Side-chain replacements in a nanobody against a KTSC domain-containing protein

The target is a KTSC domain-containing protein from Marinobacter.

Target sequence: MKEHEIRARREENRVDSVKIVRSPSNAHEWVILFKDIEGKTFFLISDDDHVCSYPNLDATVEALDALGFARAEVLF

Starting nanobody, numbered sequentially along the chain: QVQLVESGGGLVQAGGSLRLSCAASGLTISDYNMGWFRQAPGKEREFVAAIYWGGELMYADSVKGRFTISRDNSKNTQYLQMNSLKPEDTAVYYCAAEDPGGLGYPEDVDYWGQGTQVTVSS

The two are predicted to dock like this:
Amino acid sequence: MKEHEIRARREENRVDSVKIVRSPSNAHEWVILFKDIEGKTFFLISDDDHVCSYPNLDATVEALDALGFARAEVLF
Amino acid sequence: QVQLVESGGGLVQAGGSLRLSCAASGLTISDYNMGWFRQAPGKEREFVAAIYWGGELMYADSVKGRFTISRDNSKNTQYLQMNSLKPEDTAVYYCAAEDPGGLGYPEDVDYWGQGTQVTVSS
């Protein structure tokens, strides 16, 4: 799910939860996983359809803050 | 009853190619996160590639540009095309299926195949 899509769903109160998880492809990086109110899950993806991954939690939290999210669950 | 059956493994020379197949029964692959993992002797099982229920593709850094995951929903089968094989790709390759509500980690895999051996000789 791209930034503009997730912003729209957040503004409509259609995002149930946000999780920060280790990347399945690289345990030293983090990815953002959204769950909508229908129980469907999506990764945050870039405009070129790649899953966005972050080298540390600081960068990950900055990305979520820029999307307007006030809370997230971090799973180690 | 869910069953994942891998095939297409074998012995191949370095630089060669193989195509792995995973035929599924008891589930519809387009409703699941599907993937491939591998395990070399004495090592932990590691992520290779995934095709998520939303169509997003993810690859381990070590296989990017060489391996391609795909689905054929009409055959309920996923594939792993492995090109430019290296001796370090030698492992048992496992098909994996995970409910889309999972976290995306290997421990969240709901169903595993029995594995197919890939051996790459130098």

Every structure and every effect on binding described here comes from computation, not experiment.

The binder's Met58, in CDR2, rests against the target's Pro24, Ser25 and Val51. Would changing methionine 58 to leucine compromise the binder's hold? Yes, the predicted hold is far weaker, and the starting design remains the incumbent, the best so far. No reliable bound structure emerges; perhaps branched leucine fits this setting less easily than flexible methionine.

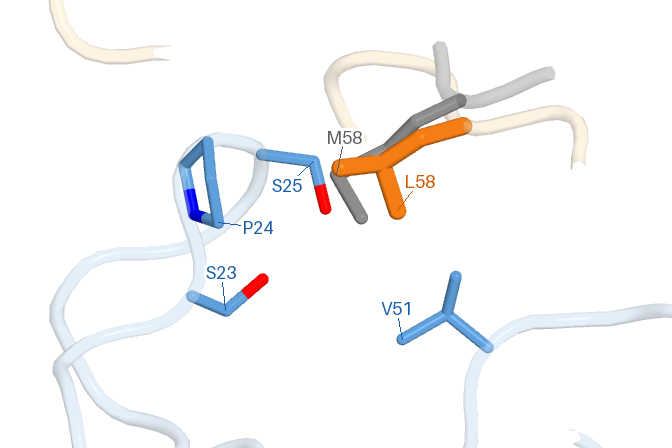
Methionine 58 to leucine, with the old side chain gray, the new one orange, and target Ser23, Pro24, Ser25 and Val51 blue. Throughout, dashed lines are the polar contacts of just the one model drawn; only those that persist from model to model count as bonds in the text.

The binder's Trp53 lies against target Lys40 and Phe42, while Gly101, in CDR3, grazes target Thr41. What would you expect from tryptophan 53 to phenylalanine with glycine 101 to asparagine? Expect stronger binding; this mutant becomes the incumbent. Phe53 only brushes target Lys40, Asn101 skims target Gly39 and Thr41, and binder Asp61 now nears the like-charged target Glu29. These contacts do not explain the gain, and neither replacement can be credited alone.

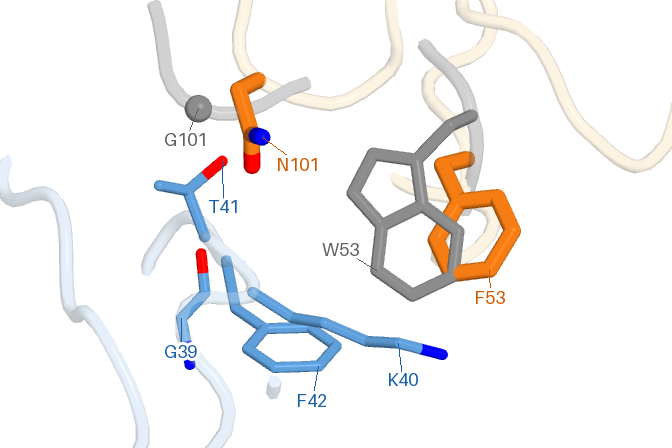
Tryptophan 53 to phenylalanine and glycine 101 to asparagine, beside target Gly39, Lys40, Thr41 and Phe42.

In CDR3, Leu103 meets the target's Val21 and Leu33. Would leucine 103 to proline be preferred over the incumbent? No, the incumbent is predicted to bind far better. The mutant cannot be placed with confidence, possibly because proline restricts the loop unfavorably in this sequence.

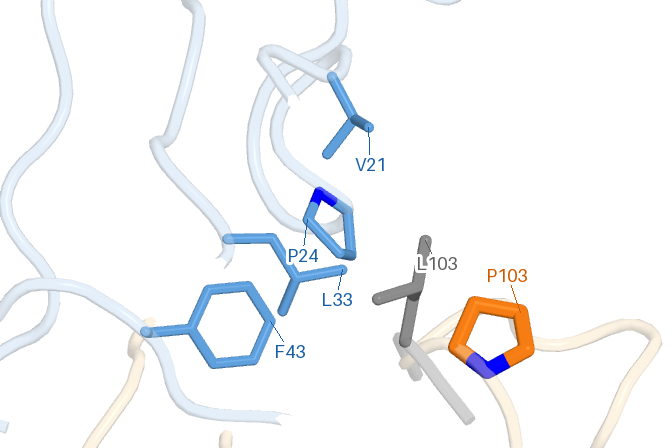
Leucine 103 to proline, overlaid on the earlier design's pose near target Val21, Pro24, Leu33 and Phe43.

In CDR2, Leu57 forms backbone hydrogen bonds with target Asp49 and Val51 and leans on Asp49 and His50; binder Gly104 grazes target Pro24. Should leucine 57 to tyrosine with glycine 104 to asparagine be kept or cut? Cut; modelled binding worsens sharply. Without a dependable structure, the cause is unclear, and either replacement could be responsible.

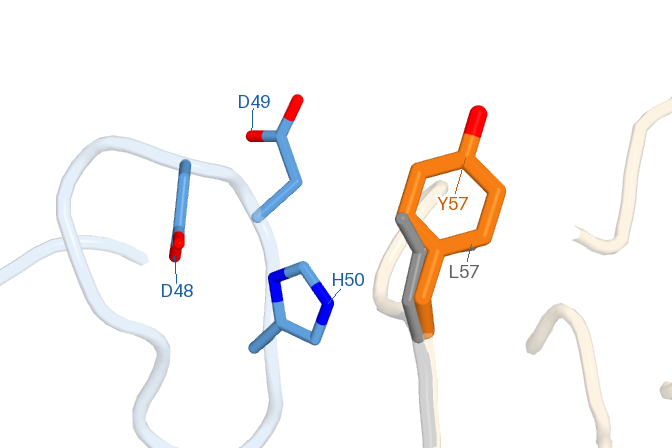
Leucine 57 to tyrosine, overlaid on the earlier design's pose near target Asp48, Asp49 and His50.

Tyr52, in CDR2, sits against the target's Phe43. Would tyrosine 52 to leucine loosen the binder's grip? Yes, the computed grip is far weaker. No convincing arrangement is found, suggesting that a hydrophobic side chain alone cannot substitute for contact between aromatic rings.

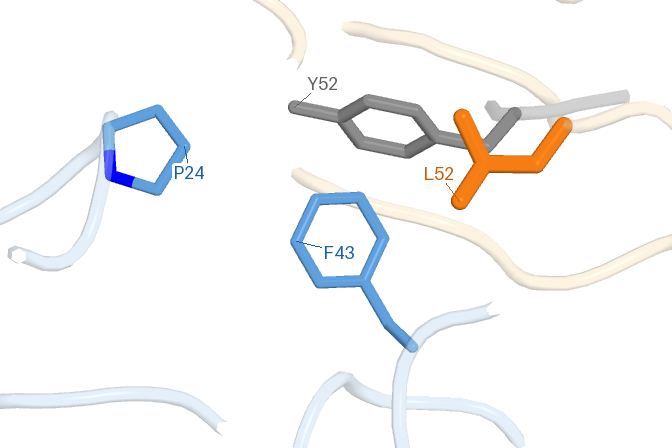
Tyrosine 52 to leucine, beside target Pro24 and Phe43.

Binder Tyr52 touches target Phe43, and binder Leu57 runs along target Asp49 to Val51. What should follow from tyrosine 52 to arginine with leucine 57 to histidine? Expect much weaker binding. The mutant has no trustworthy placement, plausibly because more polar side chains disturb both packing sites.

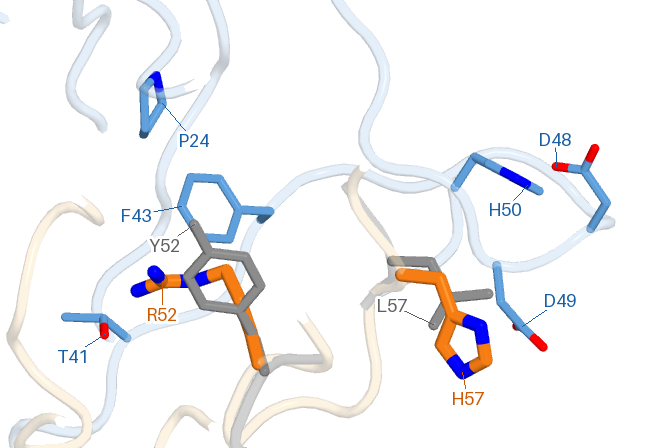
Tyrosine 52 to arginine and leucine 57 to histidine, overlaid on the earlier design's pose near target Phe43, Asp49 and His50.

The side chain of binder Leu57 contacts target Asp49 and His50. Would leucine 57 to isoleucine be the better choice? No, predictions favor the incumbent by a wide margin. The bound position is uncertain, but moving the branch closer to the backbone may spoil a fit that depends on leucine's shape.

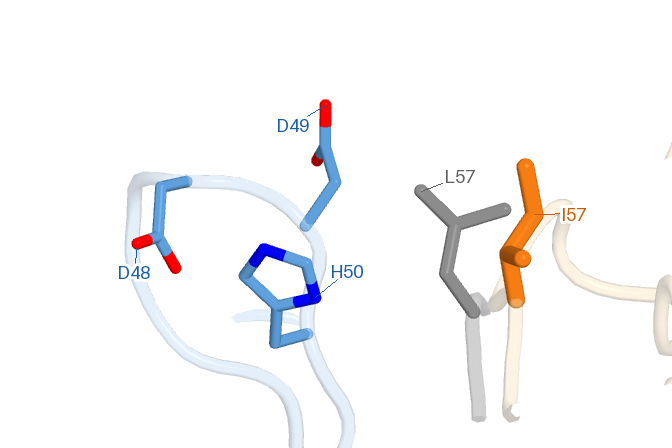
Leucine 57 to isoleucine, beside target Asp48, Asp49 and His50.

Binder Phe53 brushes target Lys40, while binder Met58 nestles among target Pro24, Ser25, Phe43 and Val51. What is the call on phenylalanine 53 to tyrosine with methionine 58 to arginine: keep, cut or indifferent? Cut; predicted binding falls steeply. No credible complex results. Placing a charge in a largely nonpolar patch is a likely cause, though the arginine is not tested alone.

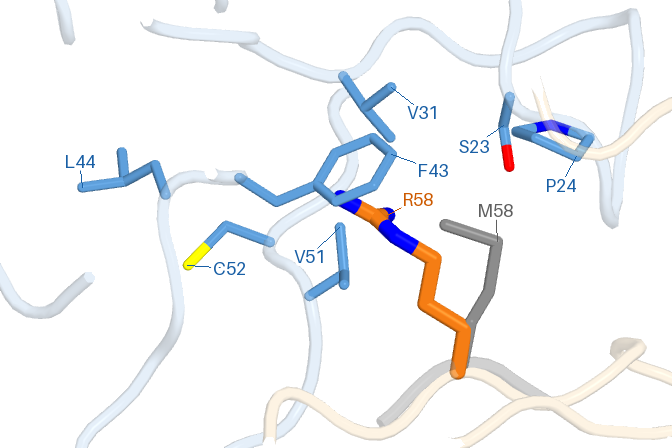
Methionine 58 to arginine, overlaid on the earlier design's pose near target Pro24, Val31, Phe43 and Val51.

Glu56, in CDR2, hydrogen-bonds to the backbone of target Phe43 and presses against Phe43 and Ile45. Would glutamate 56 to alanine compromise the hold? Unlikely; the modelled hold tightens, making this the new incumbent. Ala56 gives up the hydrogen bond and only skims target Ile45, Asp49 and Val51. Removing a negative charge near hydrophobic residues and Asp49 may outweigh that loss.

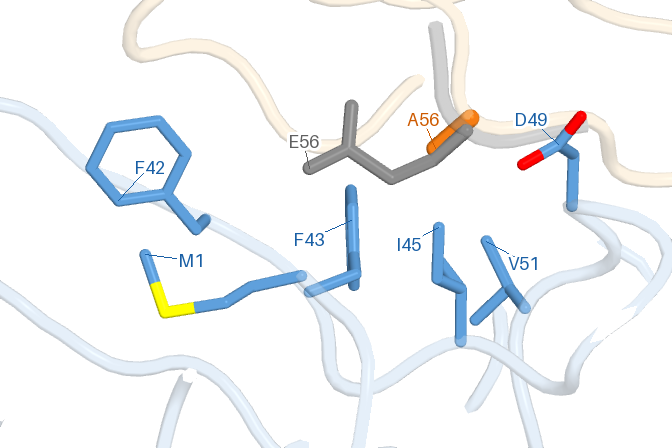
Glutamate 56 to alanine, beside target Phe43, Ile45, Asp49 and Val51.

Binder Tyr52 still rests on target Phe43. What would you expect from tyrosine 52 to arginine alone? Expect far weaker binding. Arg52 still reaches Phe43, binder Tyr59 gains a backbone hydrogen bond to target Ser25, and binder Leu57 loses its packing against target Asp49. A flexible, charged chain probably partners Phe43 less well than a ring does.

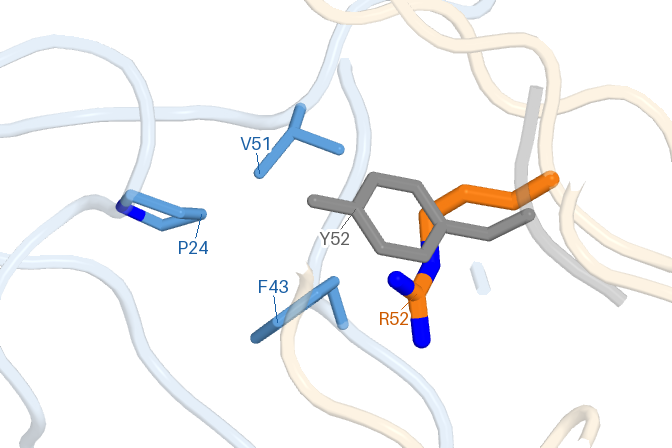
Tyrosine 52 to arginine, beside target Pro24, Phe43 and Val51.

Binder Leu57 leans on target Asp49 and His50, while Tyr105, in CDR3, hydrogen-bonds to the target's Arg22 backbone and covers its Pro24. Would leucine 57 to phenylalanine with tyrosine 105 to phenylalanine be preferred? No, the incumbent's computed binding is far better. Phe57 keeps the backbone bonds but leaves His50, and Phe105, lacking the hydroxyl, merely grazes Pro24. The binder's Tyr59 and Asp61 also lose target His50 and Asn26, respectively. New contacts elsewhere in CDR3 apparently fail to compensate.

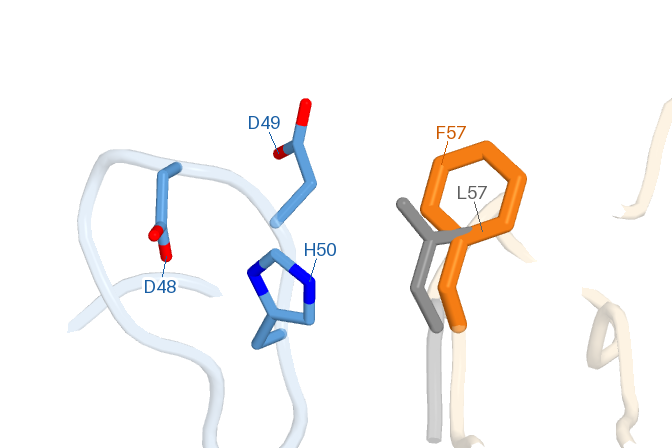
Leucine 57 to phenylalanine, beside target Asp48, Asp49 and His50.

With binder Tyr105 engaging target Arg22 and Pro24, is tyrosine 105 to arginine one to keep, cut or shrug at? Shrug; predicted binding is about level, and the incumbent stays. Arg105 abandons those partners and lightly touches target Leu75 and Phe76. The binder's Tyr52 and Leu103 pick up target Val51 and Leu75, respectively, perhaps offsetting the loss.

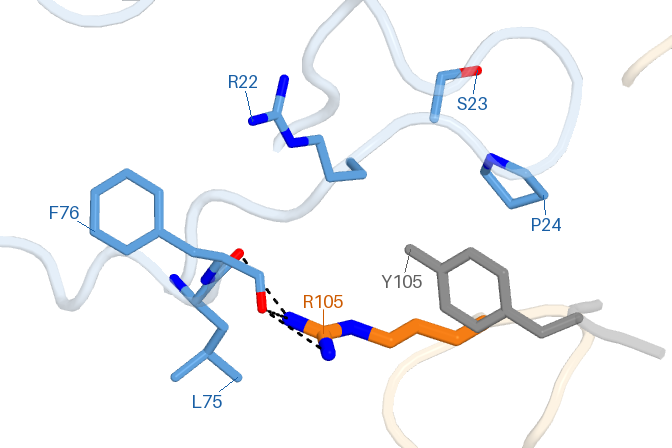
Tyrosine 105 to arginine, beside target Arg22, Pro24, Leu75 and Phe76.

The ring of binder Tyr52 remains against target Phe43. Would tyrosine 52 to glutamine weaken the hold? Yes, severely, according to the prediction. No reliable complex forms in the model. Like leucine and arginine, glutamine lacks the aromatic ring this position seems to need.

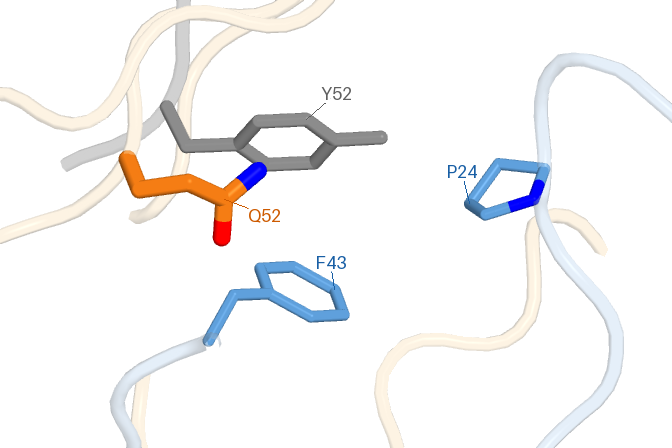
Tyrosine 52 to glutamine, beside target Pro24 and Phe43.

In the incumbent, which carries Phe53, Ala56 and Asn101, Met58 touches target Pro24, Ser25, Phe43 and Val51. What would you expect from methionine 58 to leucine here? Expect stronger binding, and a new incumbent. Leu58 retains all those partners except Phe43. The contacts do not explain the reversal from the first mutant, but the intervening replacements may let CDR2 settle in a way that accommodates leucine.

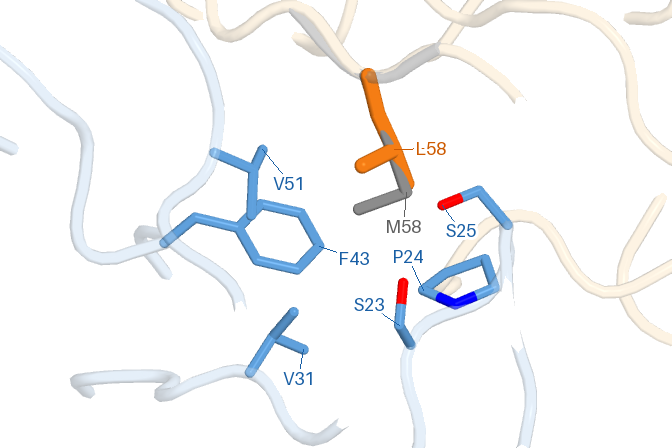
Methionine 58 to leucine, beside target Pro24, Ser25, Phe43 and Val51.

Binder Leu57 pairs with the target backbone and rests on target His50, while binder Tyr105 holds target Arg22 and Pro24. Would leucine 57 to tyrosine with tyrosine 105 to valine beat the incumbent? No, its modelled binding is far worse. Tyr57 keeps the backbone bonds but trades His50 for target Asp49, and Val105 makes no lasting contact. Since position 105 tolerates arginine, the bulky ring at 57 is the likelier culprit, although valine may contribute.

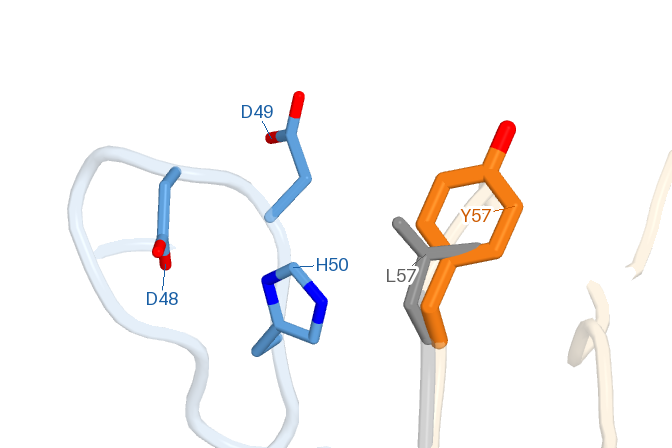
Leucine 57 to tyrosine, beside target Asp48, Asp49 and His50.

In CDR3, Glu98 has no consistent target contact, and Leu103 lies against target Val21 and Leu33. Keep or cut glutamate 98 to leucine with leucine 103 to proline? Keep; predicted binding improves. Leu98 also stays off the target, while Pro103 fits against target Val21, Pro24 and Phe43. The binder's Tyr52 and Tyr105 add packing on target Val51 and Arg22, respectively. Proline may now stabilize a useful loop shape, but whether Leu98 or the CDR2 replacements enable this is unresolved.

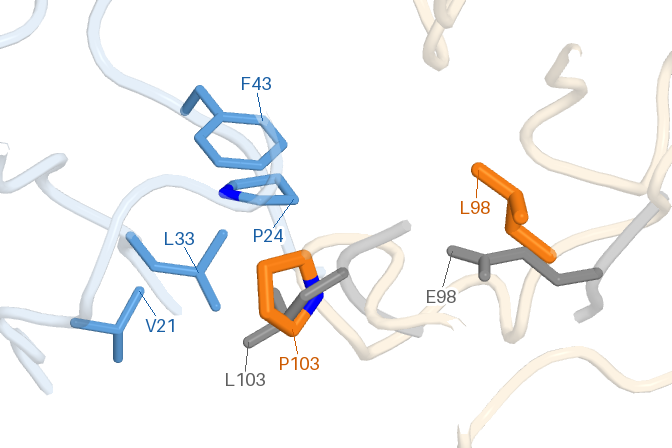
Glutamate 98 to leucine and leucine 103 to proline, with target Val21, Pro24, Leu33 and Phe43.

This last mutant is the best overall and is predicted, with a confidently modelled interface, to bind far better than the start. It carries forward Phe53, Ala56, Leu58, Leu98, Asn101 and Pro103.

Final sequence: QVQLVESGGGLVQAGGSLRLSCAASGLTISDYNMGWFRQAPGKEREFVAAIYFGGALLYADSVKGRFTISRDNSKNTQYLQMNSLKPEDTAVYYCAALDPNGPGYPEDVDYWGQGTQVTVSS

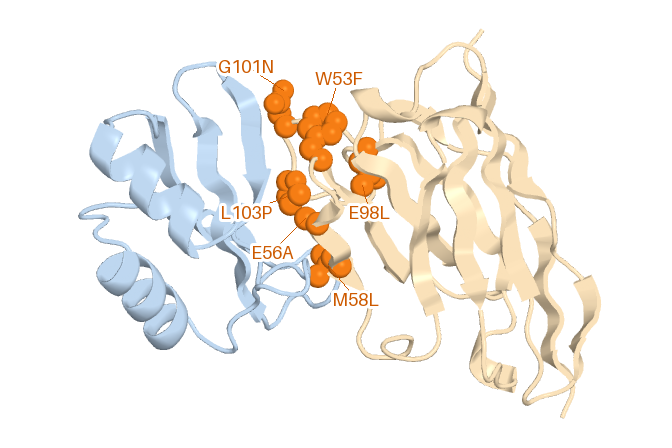
The whole final complex, with the target pale blue, the binder pale orange and side chains that differ from the start as orange spheres.

The predictions favor a binder that covers the target's Val21, Pro24, Phe43 and Val51 with aromatic and nonpolar side chains: framework Phe47, Tyr52, Leu58 and Pro103. They also favor leucine at binder position 57, pairing with the backbone of target Asp49 and Val51 while resting on His50. The binder's Tyr59, Asp61 and Tyr105 add hydrogen bonds to target Ser25, Asn26 and Arg22, although arginine serves about as well at 105. At binder position 56, small, neutral alanine is preferred to glutamate.

The predictions argue against removing the ring at binder position 52, against isoleucine and probably rings at 57, and probably against arginine at 58. Leu58 and Pro103 are favored only in the company of other replacements, so neither should be expected to help on its own.